Researcher: The target is a calcineurin-like phosphoesterase domain-containing protein: MMRIAAVGDIHLGTDSAGTFAPVVRGLAGCADVLLLAGDLTQHGLPAEADVVAAEVAGAPLPVIAVLGNHDYHSNAESEITAILTAAGVTVLEGTGTVVDVDGARLGIAGVKGFGGGFAGASGSDFGEPLMKAFVRHTKEVATRLRNALEALDCDTRVALTHYAPIPDTLIGERAEIYPFLGSYHLAEALDAGGAVLALHGHAHAGSERGSTAGGVPVRNVARPVIGKPCALYAVGSGAPAEGARTPAPSPAPAVDLAAPTAS

The starting design is a 74-residue minibinder: MSEKEKYLSEEYMMEQFQSTMMELLRYMLKEAGKNPEKNEKILEEFKKFLKSIGVYDEEFFKRMERTVEKFDKQ

Structure prediction before any mutation:
């Protein structure tokens, strides 16, 4: 059984020193890998990536990331990747990596992803040639994810994206923007690539849990969705994938609906 | 505005649209570099569209072009 800590959309800025490092340190003995599901920086600035790098420096476990759309906002994504890589973060974009957890081999494949929409919810007025380009990019990104998953030499395959592969994890977002939050082609890549779990961010008003048509669990780990510093999941022999929450005493039953019982 | 209200605002929705359009612009810049005859017209129509809806930023585009040029030299 392999333990995965995950969070997306941490949006660190130049004023964020000390805000994430305690989370990373607290994972010692609690998780085998930390996955960052994109939007590590607020504005995609190298100075913000310096803060991210300092916050994860000396991490007690492998840190693996994809970039998100915010990490591209200043056209410095190559420099951001170099900064994070120098700090020991494995940054994935159509690639994968394998982590050894006590002899079990955990494969992570990742892409930032792209939009495109879901069944019955695509159809932008870009004109014929631009619509073809939009669709082509959507498919190319998903193909890169599938190929990266298939290329993993591992026992257990996990996918990491920023954009969403399914609409279930977008519930709570306004439907008008679903085509800009993900695409069903990513779900097809998960199923075809043999992923046993997929983690994404991006959809800040969405929901945590869903599954692909092929039964792959998908979890939206955007920080606003999980409501805590990171989520924990288990994969591998004998472990079902679960939405991670800090265990808490069971909340009061449905009797709490109309008003807070702690009033 | 609460965190939840922020993520349902019109401003947030426009940001998601803009981010997706900028990624498509980056993709089209790379494709036009690889095959200008096929893609240059599409790229120019896309720039015109972005300008027409007020999301075109000339400085941002110039930085993006420099990034694509560095990638093509590798």
């Amino acid at each position: 059984m392999m333990r995965i800590a995950a969070v997306g959309d941490i949006h660190l800025g130049t004023d964020s020193a000390g805000t994430f490092a305690p989370v990373v340190r607290g994972l010692a003995g609690c998780a085998d890998v930390l996955l960052l599901a994109g939007d590590l920086t607020q504005h995609g600035l190298p100075a913000e990536a310096d803060v991210v790098a300092a916050e994860v420096a000396g991490a007690p476990l492998p840190v693996i990331a994809v970039l998100g759309n915010h990490d591209y906002h200043s056209n410095a994504e190559s420099e951001i990747t170099a900064i994070l890589t120098a700090a020991g973060v494995t940054v994935l974009e159509g690639t994968g990596t394998v982590v050894d957890v006590d002899g079990a081999r955990l494969g992570i494949a990742g892409v930032k992803g792209f939009g495109g929409g879901f069944a019955g919810a695509s159809g932008s007025d870009f004109g014929e040639p631009l619509m073809k380009a939009f669709v082509r990019h959507t498919k190319e990104v998903a193909t890169r994810l599938r190929n990266a998953l298939e290329a993993l030499d591992c026992d257990t395959r996990v996918a990491l994206t920023h954009y969403a592969p399914i609409p279930d994890t977008l519930i709570g977002e306004r439907a008008e923007i679903y085509p800009f939050l993900g695409s069903y082609h990513l779900a097809e890549a998960l199923d075809a690539g043999g992923a046993v779990l997929a983690l994404h961010g991006h959809a800040h008003a969405g929901s945590e849990r869903g599954s692909t048509a092929g039964g792959v669990p998908v979890r939206n780990v955007a920080r606003p969705v999980i409501g805590k510093p990171c989520a924990l999941y288990a994969v591998g022999s004998g472990a079902p994938a679960e939405g991670a929450r800090t265990p808490a005493p069971s909340p009061a039953p449905a009797v709490d609906l109309a008003a807070p019982t702690a009033s | 505005m609460s965190e939840k209200e922020k993520y349902l605002s019109e401003e947030y929705m426009m940001e998601q649209f803009q981010s997706t359009m900028m990624e498509l612009l980056r993709y089209m810049l790379k494709e036009a570099g690889k095959n200008p005859e096929k893609n240059e017209k599409i790229l120019e129509e896309f720039k015109k569209f972005l300008k027409s809806i007020g999301v075109y930023d000339e400085e941002f585009f110039k930085r993006m072009e420099r990034t694509v040029e560095k990638f093509d030299k590798q």

How does it sit?

Modeller: Mainly along its second helix. Binder Phe17, Thr20, Met21 and Leu24 cover a hydrophobic patch formed by target Phe114, Phe126, Phe134 and Phe180. Binder Ser19 hydrogen-bonds to target Asn69 and His73, while Glu10, Glu23 and Arg26 form salt bridges with target Arg174, Lys112 and Glu77, respectively. Every structure and effect on binding here is computed rather than measured.

Researcher: With that as the reference, what do the binder mutations Tyr27→Trp and Glu31→Arg do?

Modeller: Expected affinity is about the same. Trp27 trades tyrosine's hydrogen bonds to target Arg136 and Glu140 for one to His137. Arg31 turns a repulsion from target Glu140 into a salt bridge but sits near the positive Arg136, so gains and losses may cancel.

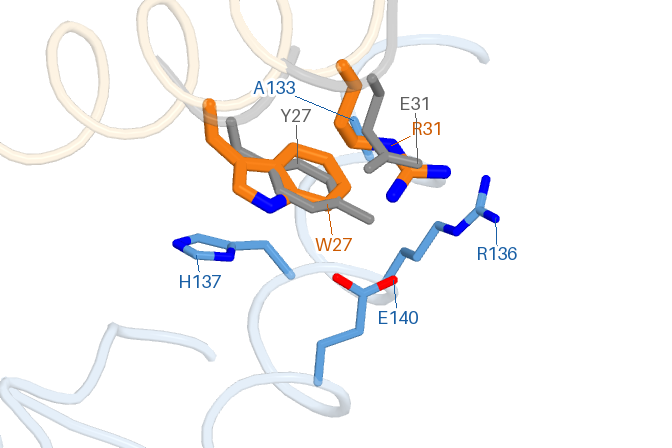
Tyr27→Trp and Glu31→Arg, with old side chains gray, new ones orange, and target Ala133, Arg136, His137 and Glu140 blue. Each close-up shows one of several predicted models, with close polar atoms joined by dashes; the text follows the consensus of the predictions, so the two can differ.

Researcher: What about Met21→Lys with Phe60→Leu?

Modeller: That variant is far less likely to bind, by the model. Met21 lies against target Phe126, and Phe60 against target Asn75, but the variant cannot be placed reliably. A charge beside the aromatic patch is a plausible cause, though neither mutation is isolated.

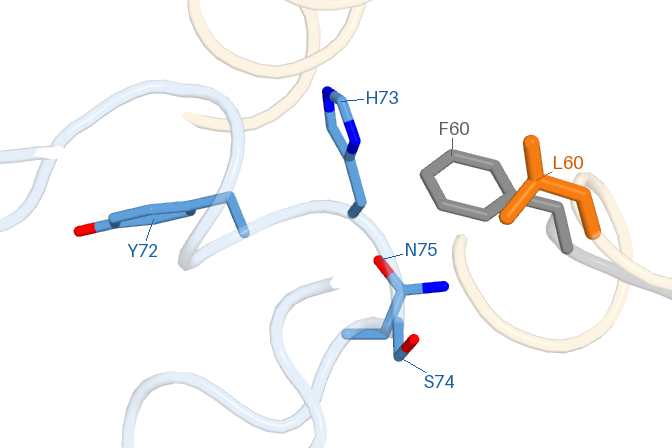
Phe60→Leu near target His73 and Asn75, with the variant superimposed on the reference pose.

Researcher: And Phe17→Thr with Phe49→Tyr?

Modeller: The model finds binding about as likely as before. The smaller Thr17 still meets target Phe180, and Tyr49 keeps target Phe126 while reaching Leu130. Position 17 apparently can do without a ring, at least in this pairing.

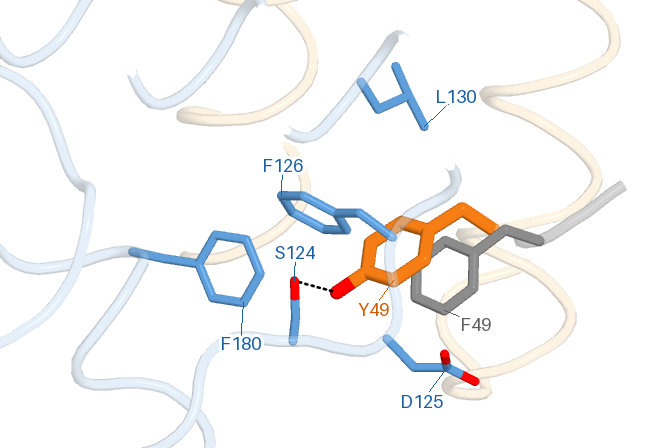
Phe49→Tyr near target Phe126 and Leu130, with the old binder superimposed on the new pose.

Researcher: How do Glu10→Gln and Asn39→Tyr fare?

Modeller: They leave predicted affinity essentially unchanged. Gln10 gives up the salt bridge to target Arg174, while Tyr39 gains a hydrogen bond to target Arg136. Either these offset each other or neither matters much.

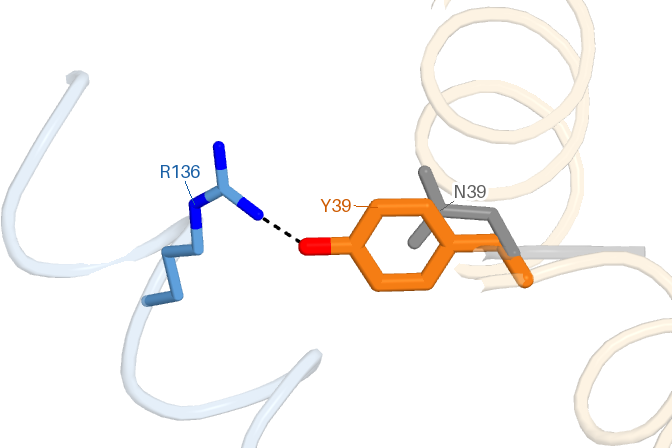
Asn39→Tyr beside target Arg136.

Researcher: Suppose Glu10→Arg comes with Ile42→Val.

Modeller: Again, little change in affinity is expected. Arg10 finds no lasting partner, and Val42 touches target Pro129 and Leu130 as isoleucine does. The binder's Glu10 salt bridge therefore looks dispensable.

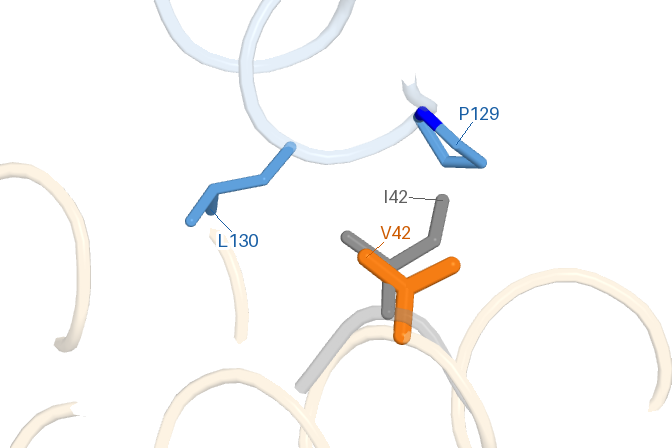
Ile42→Val beside target Pro129 and Leu130.

Researcher: What does Lys6→Tyr do alone?

Modeller: It is expected to enhance affinity, and this variant becomes the reference. Neither side chain, in the first helix, holds a contact with the target. An unfavorable approach of binder Glu31 to target Glu140 disappears elsewhere, but the contacts don't clearly explain the gain.

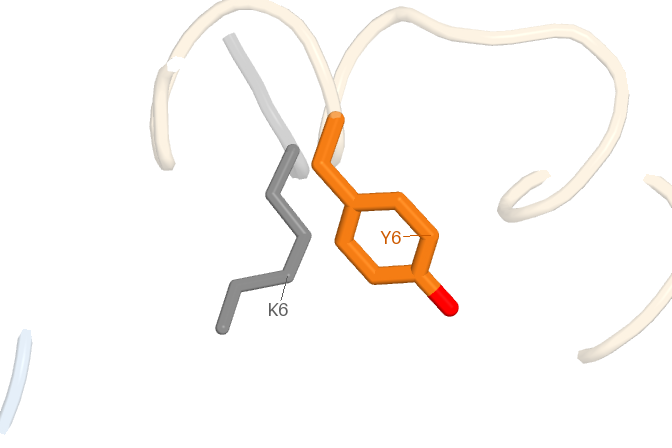
Lys6→Tyr, with no target residue near enough to draw.

Researcher: On that background, what about Ser19→Asp and Phe49→Leu?

Modeller: By the model, this variant is more likely to bind, so both mutations join the reference. Asp19 keeps serine's hydrogen bonds to target Asn69 and His73 and also fits against both residues. Leu49 grazes target Leu130, whereas Phe49 has no persistent contact in the preceding reference. The carboxylate may fill that polar site better, although the gain belongs to the pair.

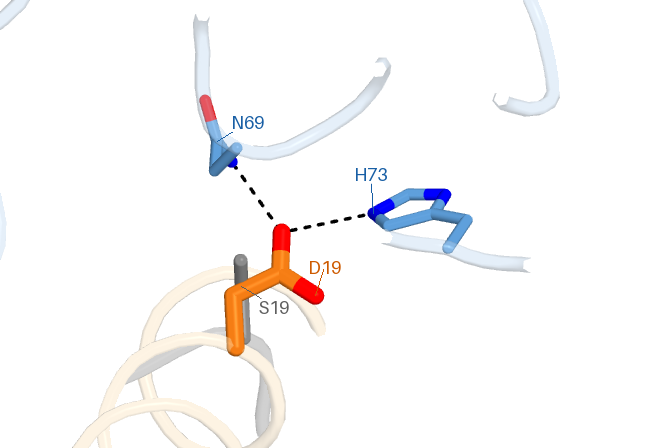
Ser19→Asp beside target Asn69 and His73.

Researcher: And Gln16→Met?

Modeller: Predicted affinity holds level. Methionine keeps glutamine's contact with target Phe180 and adds Leu181 and His202, so touching more surface here brings no evident benefit.

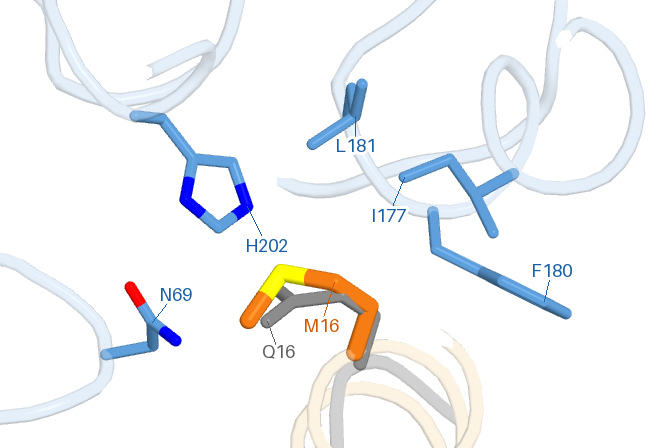
Gln16→Met among target Phe180, Leu181 and His202.

Researcher: What happens with Asp19→Pro?

Modeller: It is expected to reduce affinity sharply. Proline still touches target Asn69, but the hydrogen bonds to Asn69 and His73 vanish and the binder shifts. Proline lacks both a polar side chain and a backbone amide hydrogen, so it may also distort the main interface helix.

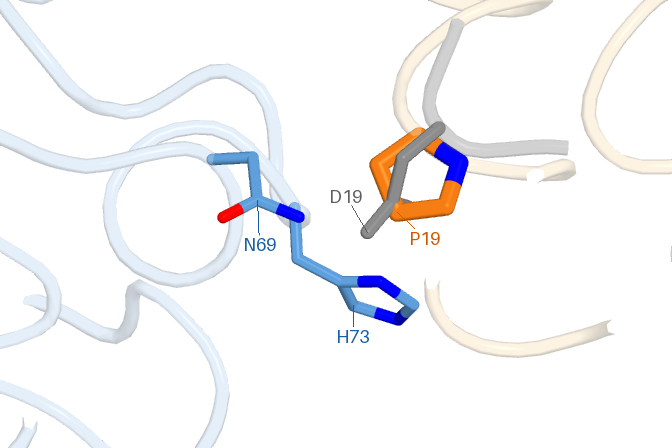
Asp19→Pro beside target Asn69 and His73.

Researcher: How about Glu10→Tyr with Asp19→Ser?

Modeller: Binding becomes much less likely, by the model. Tyr10 loses the salt bridge to target Arg174. Ser19 retains hydrogen bonds to target Asn69 and His73, but without aspartate's close packing. Since earlier variants tolerate losing that bridge, the reversion at 19 is the likelier cause, though tyrosine could carry its own cost.

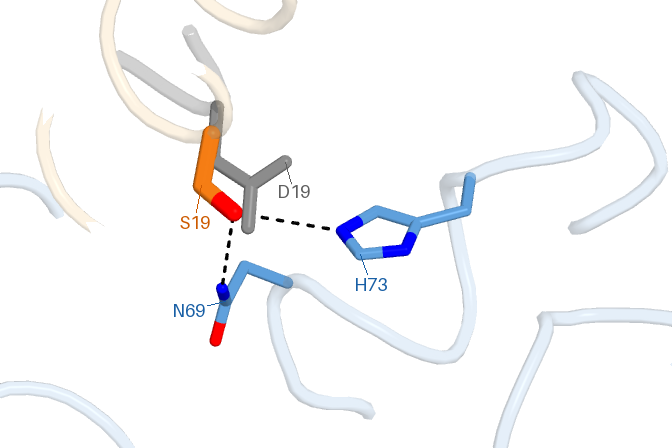
Asp19→Ser beside target Asn69 and His73.

Researcher: What does Leu8→Glu do?

Modeller: It makes no appreciable difference to expected affinity. This first-helix position hydrogen-bonds to target Arg174 through its backbone, which glutamate can do just as leucine does.

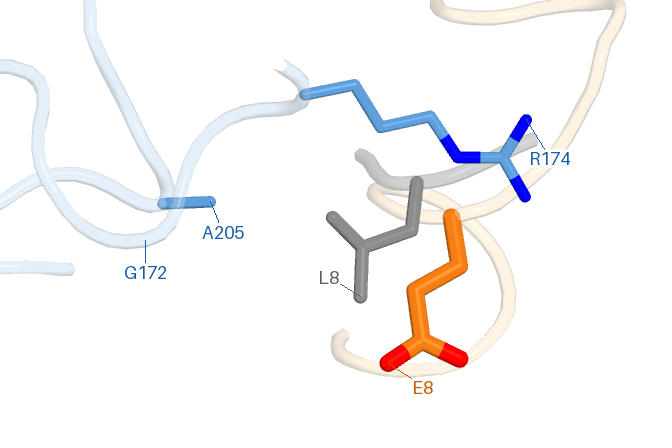
Leu8→Glu near target Gly172, Arg174 and Ala205.

Researcher: What about Leu24→Arg?

Modeller: A large reduction in affinity is expected. Leu24 nestles against target Leu130, Ala133 and Phe134, and with arginine the model finds no convincing way to seat the binder. That nonpolar surface probably cannot accommodate a long, charged side chain.

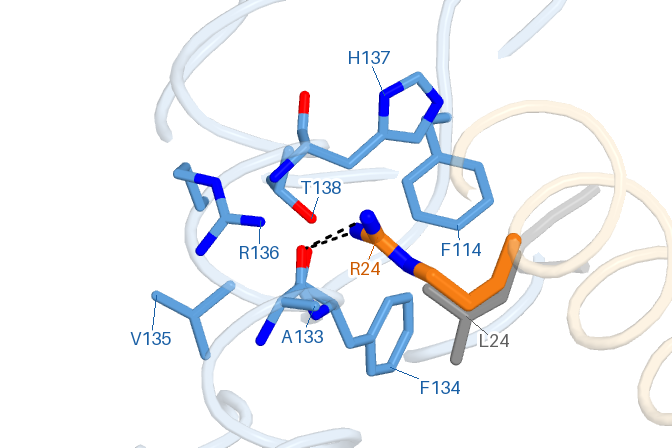
Leu24→Arg near target Phe114, Ala133, Phe134 and His137.

Researcher: And Gln16→Asp together with Glu31→Leu?

Modeller: The pair is expected to reduce affinity. The shorter Asp16 leaves target Phe180 and only brushes Asn69, Ile177, Leu181 and His202. Leu31 removes the repulsion from target Glu140, present again in this reference, but scarcely reaches Arg136. A poorly packed charge at 16 may outweigh that relief, though neither mutation is tested alone.

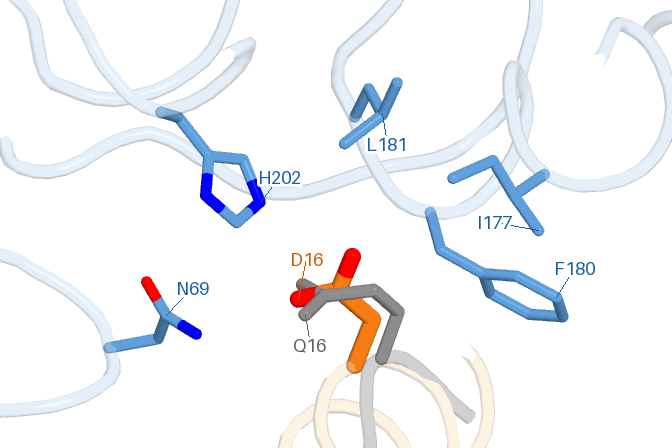
Gln16→Asp among target Asn69, Ile177, Phe180, Leu181 and His202.

Researcher: How do Glu23→Asp and Lys47→Glu fare?

Modeller: The variant is more likely to bind, by the model, and becomes the reference. Asp23 keeps glutamate's salt bridge to target Lys112, hydrogen bond to His137 and contact with Phe114. Position 47, in the third helix, has no lasting target partner either way. Elsewhere, binder Met21 regains target Phe126, while binder Arg26 loses its bridge to target Glu77. A shorter acid may seat the helix better, but the contacts don't settle which mutation helps.

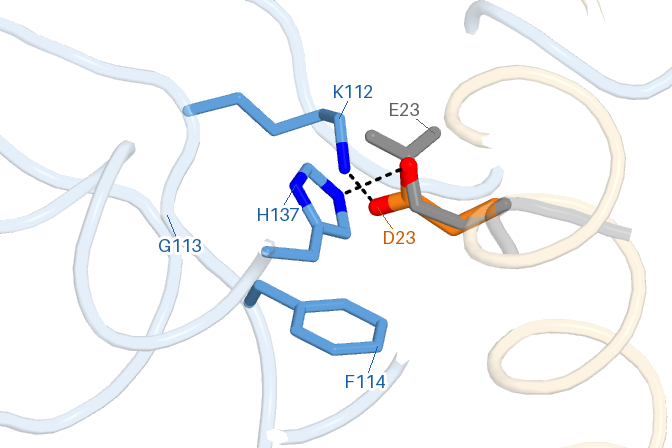
Glu23→Asp beside target Lys112, Phe114 and His137.

Researcher: And Glu15→Phe with Arg26→Tyr?

Modeller: Together they are expected to reduce affinity greatly. Phe15 loses glutamate's light touch on target His70 and His73, perhaps leaving a hydrophobic ring exposed. Tyr26 still lies against target Tyr72 and hydrogen-bonds to Glu77, but lacks arginine's hydrogen bond to the Tyr72 backbone. Binder Lys70 also lets go of target Asn75. Either mutation could be responsible.

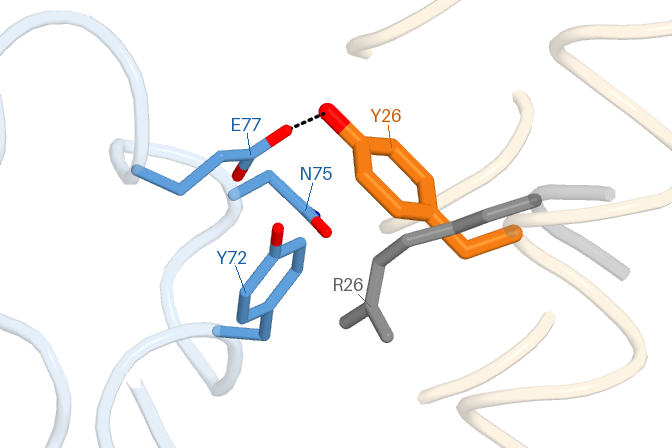
Arg26→Tyr beside target Tyr72, Asn75 and Glu77.

Researcher: Which design comes out best overall?

Modeller: The current reference, carrying Lys6→Tyr, Ser19→Asp, Glu23→Asp, Lys47→Glu and Phe49→Leu. By the model, it is far more likely to bind than the starting design. Its sequence is: MSEKEYYLSEEYMMEQFQDTMMDLLRYMLKEAGKNPEKNEKILEEFEKLLKSIGVYDEEFFKRMERTVEKFDKQ

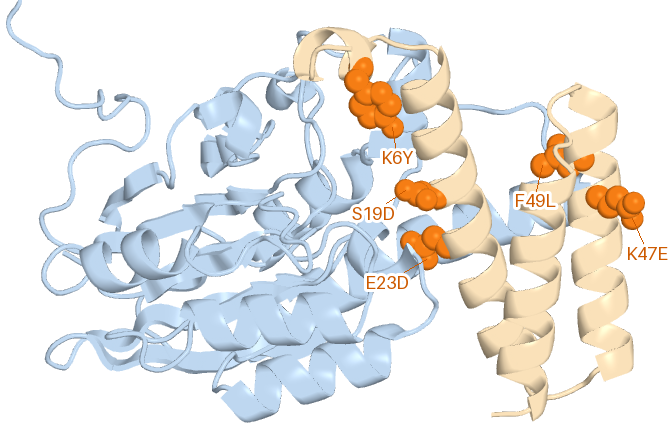
The final complex, with the target pale blue, the binder pale orange, and side chains that differ from the start as orange spheres.

Researcher: So what does this target want from a binder?

Modeller: The predictions favor a helix that lays uncharged side chains, binder Phe17, Thr20, Met21 and Leu24, across the target's phenylalanine patch, with Met28, Phe46 and Leu49 covering target Leu130. Alongside, they favor short acids: binder Asp19 against target Asn69 and His73, and binder Asp23 against target Lys112 and His137, though each arrives with a second mutation. Glutamine or methionine suits binder position 16, and Arg26 seems worth keeping against target Tyr72. Tyrosine is favored at binder position 6 without an evident contact, while 8, 10, 27 and 42 tolerate some change.

The predictions argue most directly against proline at 19 and arginine at 24. Paired mutations also cast suspicion on lysine at 21, aspartate at 16, a return to serine at 19, and aromatic rings at 15 and 26.